Client: My target is a cyclic nucleotide-binding domain-containing protein from Oceanospirillales: MSDEEDVFLVLRRVLETMAPLKEKDWLEMRPHLRKEAYGKGEVVLEAGQLAGRFWFVAQGLMRNVYTTPDGREFNKSFIDAPGFCGAMTELVHGMPSRFSIQALEPTIALSIPIKWYREACDTNVTFDRLARAQAQYLALKKEDREAELLLDDATTRYQQFQKEYPSLEQRIPAYHIAAYMGITEVALSRLKRKLKSQESGES

My starting design is a nanobody: QVQLAESGGGLVQPGGSLRLSCSASGGTPRILVEGWYRQAPGKQRELVASIVANPFGGTNYADSVKGRFTISRDNVEKRVYLEMNNLKPEDTAVYYCNALTVEKNYWGQGTQVTVSS

A model of the two together, with the target as the first chain:
Amino acid sequence: MSDEEDVFLVLRRVLETMAPLKEKDWLEMRPHLRKEAYGKGEVVLEAGQLAGRFWFVAQGLMRNVYTTPDGREFNKSFIDAPGFCGAMTELVHGMPSRFSIQALEPTIALSIPIKWYREACDTNVTFDRLARAQAQYLALKKEDREAELLLDDATTRYQQFQKEYPSLEQRIPAYHIAAYMGITEVALSRLKRKLKSQESGES
Amino acid sequence: QVQLAESGGGLVQPGGSLRLSCSASGGTPRILVEGWYRQAPGKQRELVASIVANPFGGTNYADSVKGRFTISRDNVEKRVYLEMNNLKPEDTAVYYCNALTVEKNYWGQGTQVTVSS
Repeated sequence: MSDEEDVFLVLRRVLETMAPLKEKDWLEMRPHLRKEAYGKGEVVLEAGQLAGRFWFVAQGLMRNVYTTPDGREFNKSFIDAPGFCGAMTELVHGMPSRFSIQALEPTIALSIPIKWYREACDTNVTFDRLARAQAQYLALKKEDREAELLLDDATTRYQQFQKEYPSLEQRIPAYHIAAYMGITEVALSRLKRKLKSQESGES
Repeated sequence: QVQLAESGGGLVQPGGSLRLSCSASGGTPRILVEGWYRQAPGKQRELVASIVANPFGGTNYADSVKGRFTISRDNVEKRVYLEMNNLKPEDTAVYYCNALTVEKNYWGQGTQVTVSS
């Protein structure tokens, strides 16, 4: 059967919203994609290691997490499907990731070899344009998060988390949200109660 | 099972406008991409417009409809729209709503759009 699995079609449709993608460009990329499945809790990339690949998450949820020497965790970001995941330091400079990548739910992804990707960007303007689109998206996302951390209070940051990740609060434990915000779970609980009494008429 | 229902097709004069609507019902929780396709007699079904169904979402259009058609999504009403302006006879086709998940590609039954004098 020559039918393409719908997971590959999802990636193609997402790429088409980022830059013009011709049939020949898709056919160049397609043979290098591998479908991968990760179980809940599975570590996809350990901090300090090279993956040699990056991922398009088609179903499920991943986190990028920093771990301090004393074992404290800070959630850098989440990847809710559909979206790209990987270490920019490895993608751009071939240097190991400073964060780990872990599946928080059963996850279906397409992995893409970094070596092929870098070469494709050098030789095919379509992939170079796709890379630029993703880099610009990430730069704006980082700028927004930096401004949030420097200018906004914890209440505003929590509301921005809800806006950026509208489905996550019902899907992950509160300690993951607290680790994303850089506050304690107790502080988060207090903040949520305060917001409910202000917005819902709950007294 | 996701079920898709289109509306808004019909007969229109060249230069006219139509607005297609698509509603989704049923139990699939993770629609990832939505779109409109069309099929003219004797031709293959072709993508007209697509939209990614999350806040990162971009849109994509076939070259033949750029600047004339707009796809949009109403997350509250759970509807996808195709605004079609400056319609031409070559836009005559059956238009299909599409919803794409990881495992299945869902299609509506189609709505006829006819552009003629």

How does it sit on the target?

Consultant: All structures and outcomes here are computed from models of the interface, not measured. Numbering is sequential along each chain, with no antibody scheme.

The nanobody lies against a target helix. Its CDR3 residue L100 rests on the target's D6, L9 and V10, while its V33 and Y37 meet target R13, and its CDR2 residue V52 covers target V14 and T17. In CDR1, R30 forms a salt bridge with target D80, and L32 spans the target's V10, A81 and P82.

Client: Is predicted binding worse or better with L100E?

Consultant: Much worse. The glutamate forms a salt bridge with target R13 but gives up leucine's packing against D6, L9 and V10. A charge pair seems a poor exchange for covering this largely nonpolar stretch of helix.

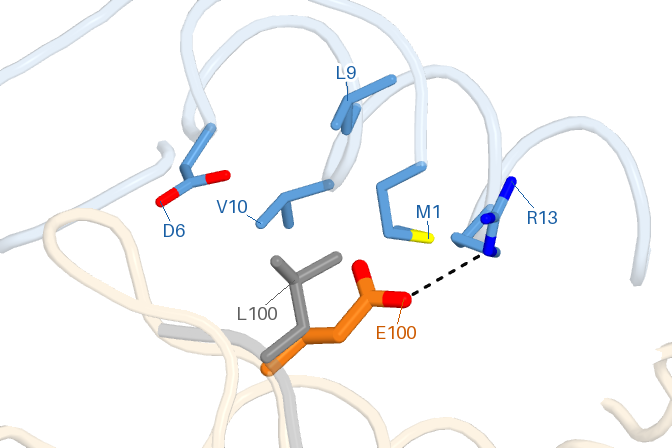
L100E is shown with the old side chain in gray, the new one in orange, and target D6, L9, V10 and R13 in blue. Only one of the repeated predictions is pictured each time, with dashes for its possible hydrogen bonds; the text goes by what most predictions agree on, which may be fewer bonds.

Client: Is modelled binding preserved, improved, or reduced following V102R?

Consultant: Greatly reduced. This CDR3 valine nestles against the target's A58, Q59 and I108. The arginine mutant cannot be placed reliably, so I can only infer that a long, charged side chain fits badly where a compact, nonpolar one sits.

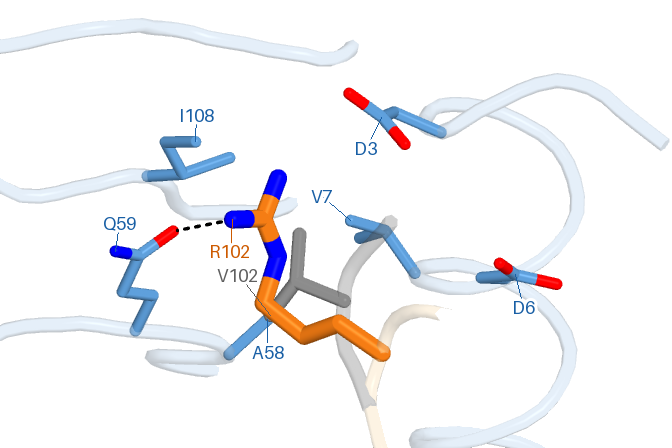
V102R is shown with target A58, Q59 and I108.

Client: Does the P55I mutant gain or lose predicted affinity compared with the starting design?

Consultant: Neither; it is conserved. Proline and isoleucine at this CDR2 position both lean on target P166, so one nonpolar side chain apparently stands in for the other without adding anything.

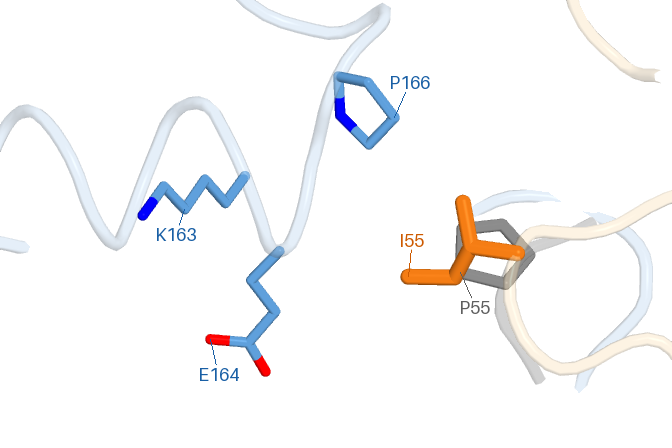
P55I is shown near target K163, E164 and P166.

Client: Is binding expected to be worse or better with V33E?

Consultant: Far worse. The binder's V33, in CDR1, lies against target R13, and although glutamate offers an opposite charge, no dependable bound arrangement emerges. Valine may suit the hydrocarbon part of the arginine, where a carboxylate would be costly to bury.

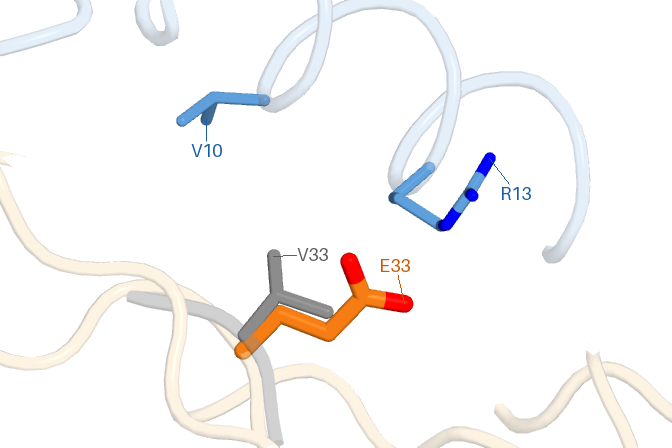
V33E is laid onto the earlier design's pose beside target V10 and R13.

Client: Does L100G preserve, improve, or reduce predicted binding?

Consultant: It reduces it sharply. Glycine keeps no stable contact where leucine covers the target's D6, L9 and V10, and the binder's L32 also comes away from target A81 and P82. Together with L100E, this suggests that position 100 needs nonpolar bulk.

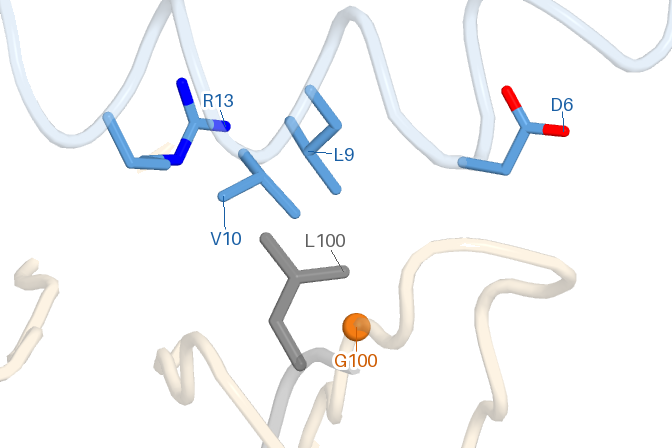
L100G is shown with target D6, L9, V10 and R13.

Client: Does K104T gain or lose affinity in the models?

Consultant: Neither; predicted affinity is conserved. This CDR3 position hydrogen-bonds to target D6 through its backbone, and threonine does so just as lysine does, which probably explains why the side chain matters little. With no gain, the binder keeps K104.

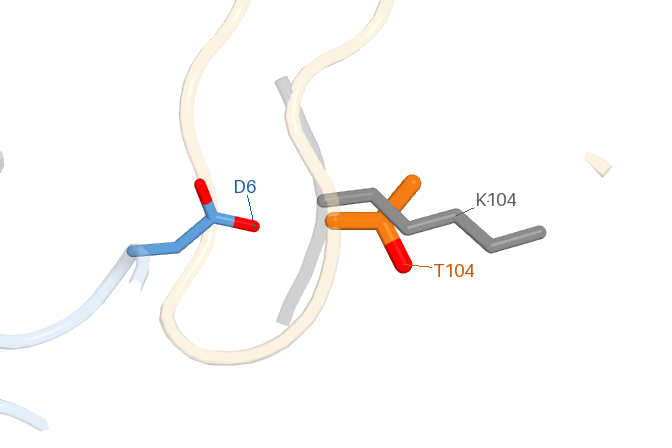
K104T is shown beside target D6.

Client: Is computed binding worse or better with G58D?

Consultant: Neither; it is about the same. The CDR2 glycine only grazes target T17, whereas aspartate settles against it. Meanwhile, the binder's L32 loses contact with target P82. These changes may cancel or may both be minor, and the starting design remains the best so far.

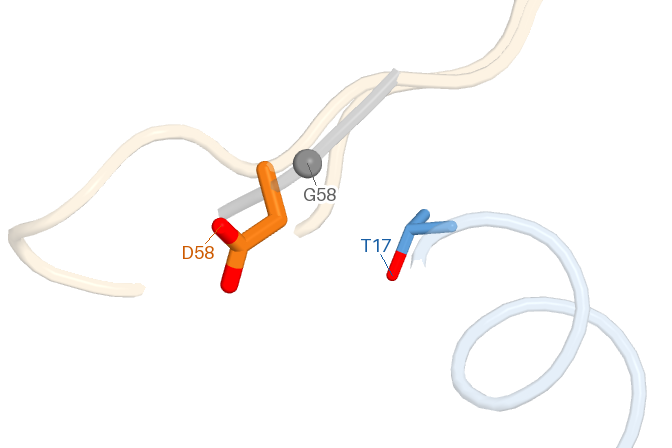
G58D is shown next to target T17.

Client: Is predicted binding preserved, improved, or reduced following P55S?

Consultant: Improved. Serine gives up proline's packing on target P166 and only brushes target E164, so the contacts do not readily explain the gain. Since isoleucine makes no difference here, simply removing proline seems insufficient; a small, polar side chain may sit more comfortably beside the glutamate. P55S is carried forward in the best design so far.

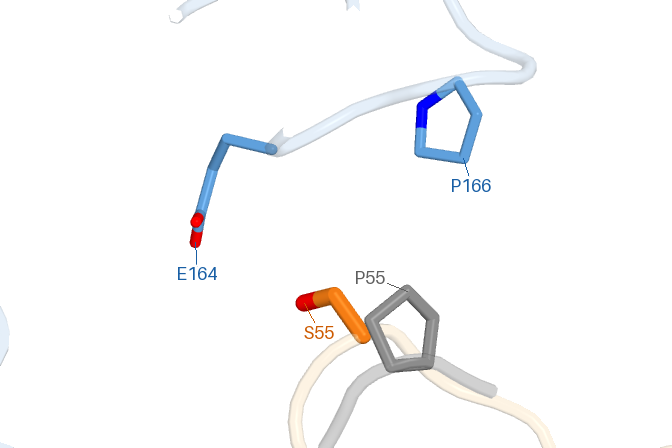
P55S is shown with target E164 and P166.

Client: Does adding F56W gain or lose predicted affinity compared with that design?

Consultant: Neither; it holds level. The CDR2 phenylalanine rests on target Y137. Tryptophan keeps that contact and also reaches target M18, but the larger ring seems to bring no net benefit, and F56 stays.

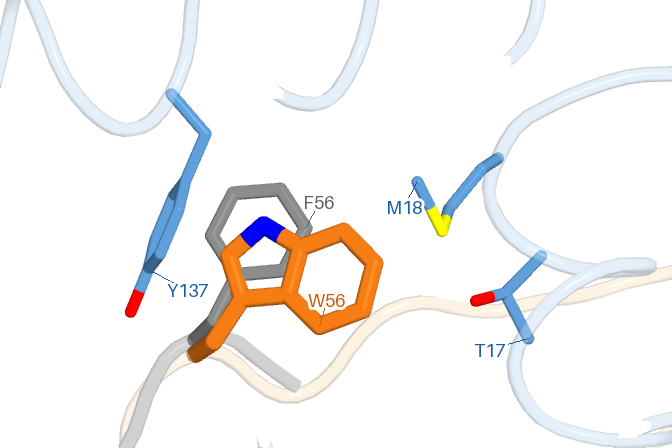
F56W is shown with target T17, M18 and Y137.

Client: Is modelled binding worse or better with V52W?

Consultant: Much worse. In the best design so far, this CDR2 valine sits among target V14, T17 and P82, where helix and loop meet. With tryptophan, the binder's placement becomes uncertain. My inference is that the space is too tight for such a large ring.

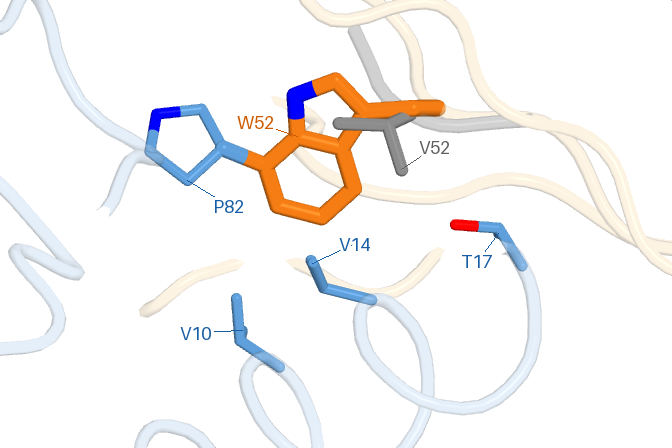
V52W is shown among target V10, V14, T17 and P82.

Client: Does L32Y preserve, improve, or reduce expected binding?

Consultant: It reduces it. Tyrosine at this CDR1 position still meets the target's A81 and P82, but trades leucine's contact with V10 for one with Q59. The binder's V52 also slips off target T17, which suggests that the bulkier side chain nudges the nanobody away from the helix.

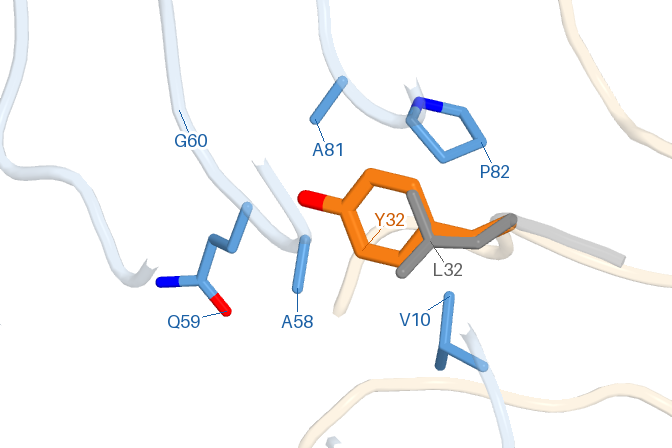
L32Y is shown with target V10, Q59, A81 and P82.

Client: Does the N105W mutant gain or lose computed affinity?

Consultant: It loses computed affinity. The CDR3 asparagine makes only glancing contact with target D6 and L9, while tryptophan packs against L9. That looks like a reasonable nonpolar pairing, so the contacts leave the loss unexplained.

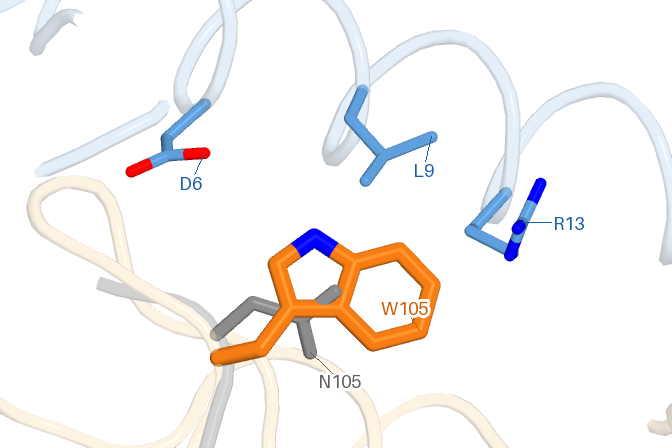
N105W is shown beside target D6, L9 and R13.

Client: Is predicted binding worse or better with L100I?

Consultant: Worse. Isoleucine covers target L9 and V10, as leucine does in the best design so far, but contacts shift elsewhere. The binder's V33 picks up target V10 and its L47 picks up target R13. Its V52, however, leaves target T17 and P82, and its N54 loses a hydrogen bond to the backbone of P82. Isoleucine branches closer to the backbone, which may tilt the binder at the expense of CDR2. Shape seems to matter here as well as nonpolar character.

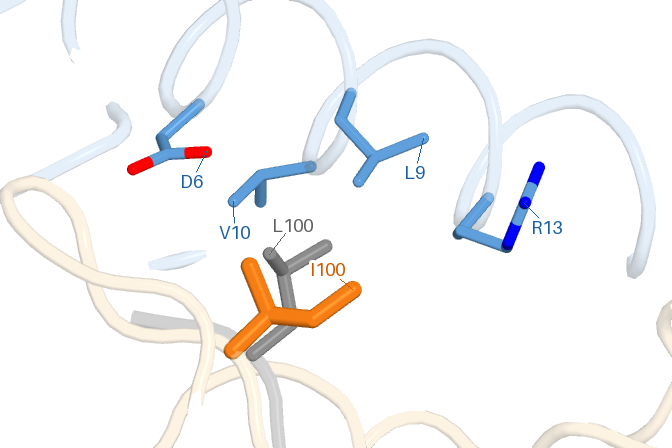
L100I is shown against target D6, L9, V10 and R13.

Client: Is modelled binding preserved, improved, or reduced following F56R?

Consultant: Improved. Arginine lies against target Y137 as phenylalanine does, and adds a hydrogen bond to target Q134. Its long side chain can rest on an aromatic ring while its tip donates hydrogen bonds. Because tryptophan's extra packing brings no gain, the polar contact is a plausible source of the benefit. F56R joins P55S in the best design so far.

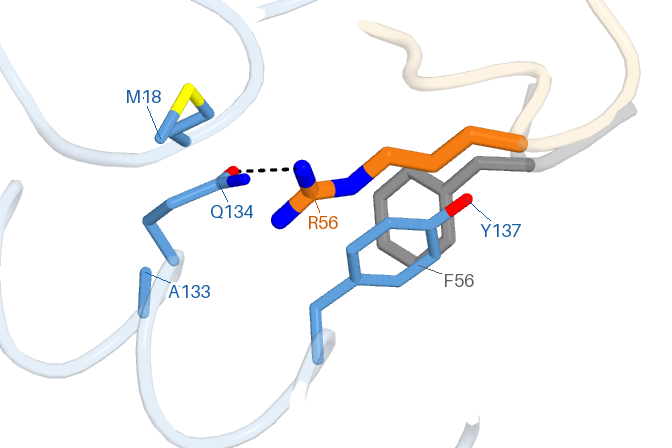
F56R is shown with target M18, A133, Q134 and Y137.

Client: Does K104D gain or lose predicted affinity compared with P55S/F56R?

Consultant: Neither; it is conserved. The backbone hydrogen bond to target D6 survives, although aspartate brings a second negative charge close to it. As with threonine, the backbone appears to do the work, and the mutation is not kept.

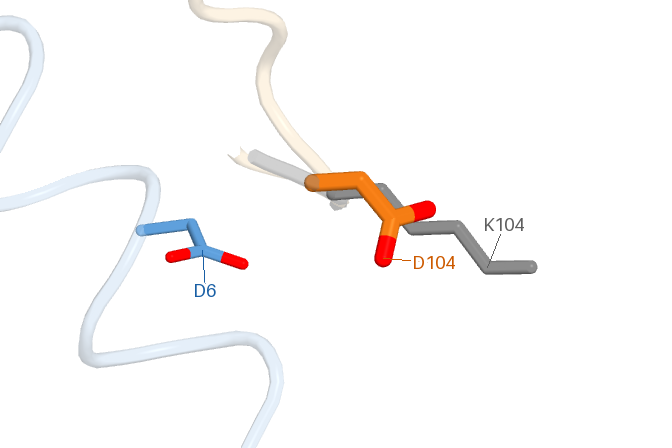
K104D is shown next to target D6.

Client: Is binding expected to be worse or better with L32A?

Consultant: Better. Alanine lets go of target A81 but keeps leucine's contacts with V10 and P82, and the binder's L100 now reaches target R13. A smaller side chain may let the nanobody settle closer to the helix, which would also fit the loss with tyrosine. L32A is carried forward.

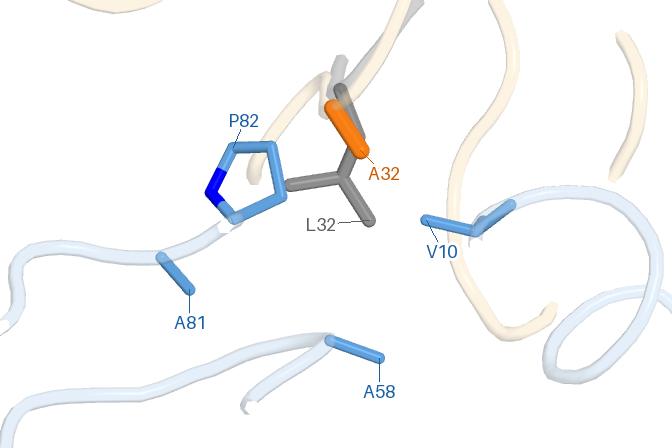
L32A is shown with target V10, A58, A81 and P82.

Client: Does T59A preserve, improve, or reduce predicted binding?

Consultant: It preserves it. Threonine and alanine at this CDR2 position both only skim target T17. Elsewhere, the binder's N54 gains a hydrogen bond to the backbone of target D80, while its L100 loses target R13. The shifts may offset each other, and T59 stays.

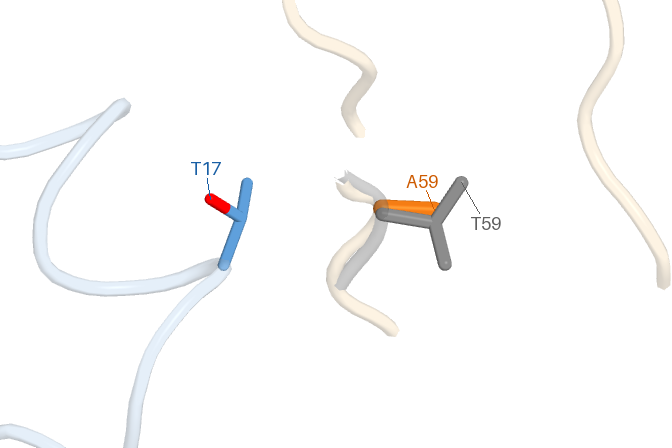
T59A is shown beside target T17.

Client: Which design is best overall?

Consultant: The L32A/P55S/F56R mutant, which is predicted to bind far better than the starting design and has a confidently modelled interface. Its sequence is: QVQLAESGGGLVQPGGSLRLSCSASGGTPRIAVEGWYRQAPGKQRELVASIVANSRGGTNYADSVKGRFTISRDNVEKRVYLEMNNLKPEDTAVYYCNALTVEKNYWGQGTQVTVSS

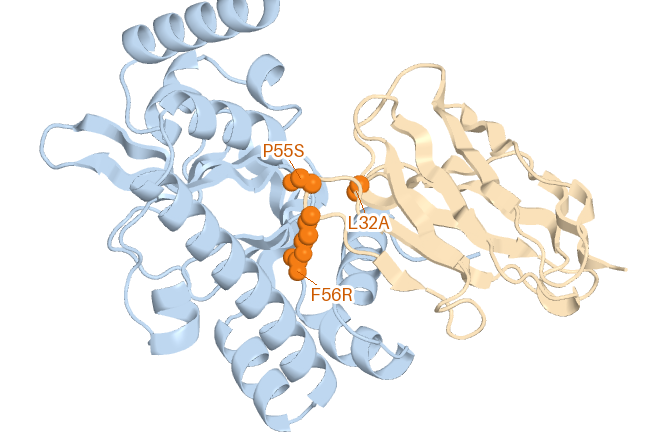
The whole final complex is shown with the target in pale blue, the binder in pale orange, and the L32A/P55S/F56R side chains as orange spheres.

Client: What does this target want from a binder?

Consultant: The predictions favor closely fitted, nonpolar side chains along the target helix: the binder's L100 over D6, L9, V10 and R13, its V33 against R13, and its V52 between V14, T17 and the loop residue P82. They also favor a compact valine at binder position 102, by target V7, A58 and Q59, and a small alanine at 32, by target V10 and P82.

Around that core, they favor polar contacts. In the final model, the binder's R56 hydrogen-bonds to target Q134 while resting on Y137, and its S55 hydrogen-bonds to the backbone of target E164. Binder R30, Y37 and N54 make polar contacts with target D80, R13 and P82 respectively, though no mutant tests their importance. Binder positions 58, 59 and 104 tolerate the substitutions tried.

The predictions argue against glutamate at binder positions 33 and 100, even with target R13 nearby, and against arginine at 102. They also disfavor large aromatic rings at 32, 52 and 105, and either removing the side chain of L100 or moving its branch point.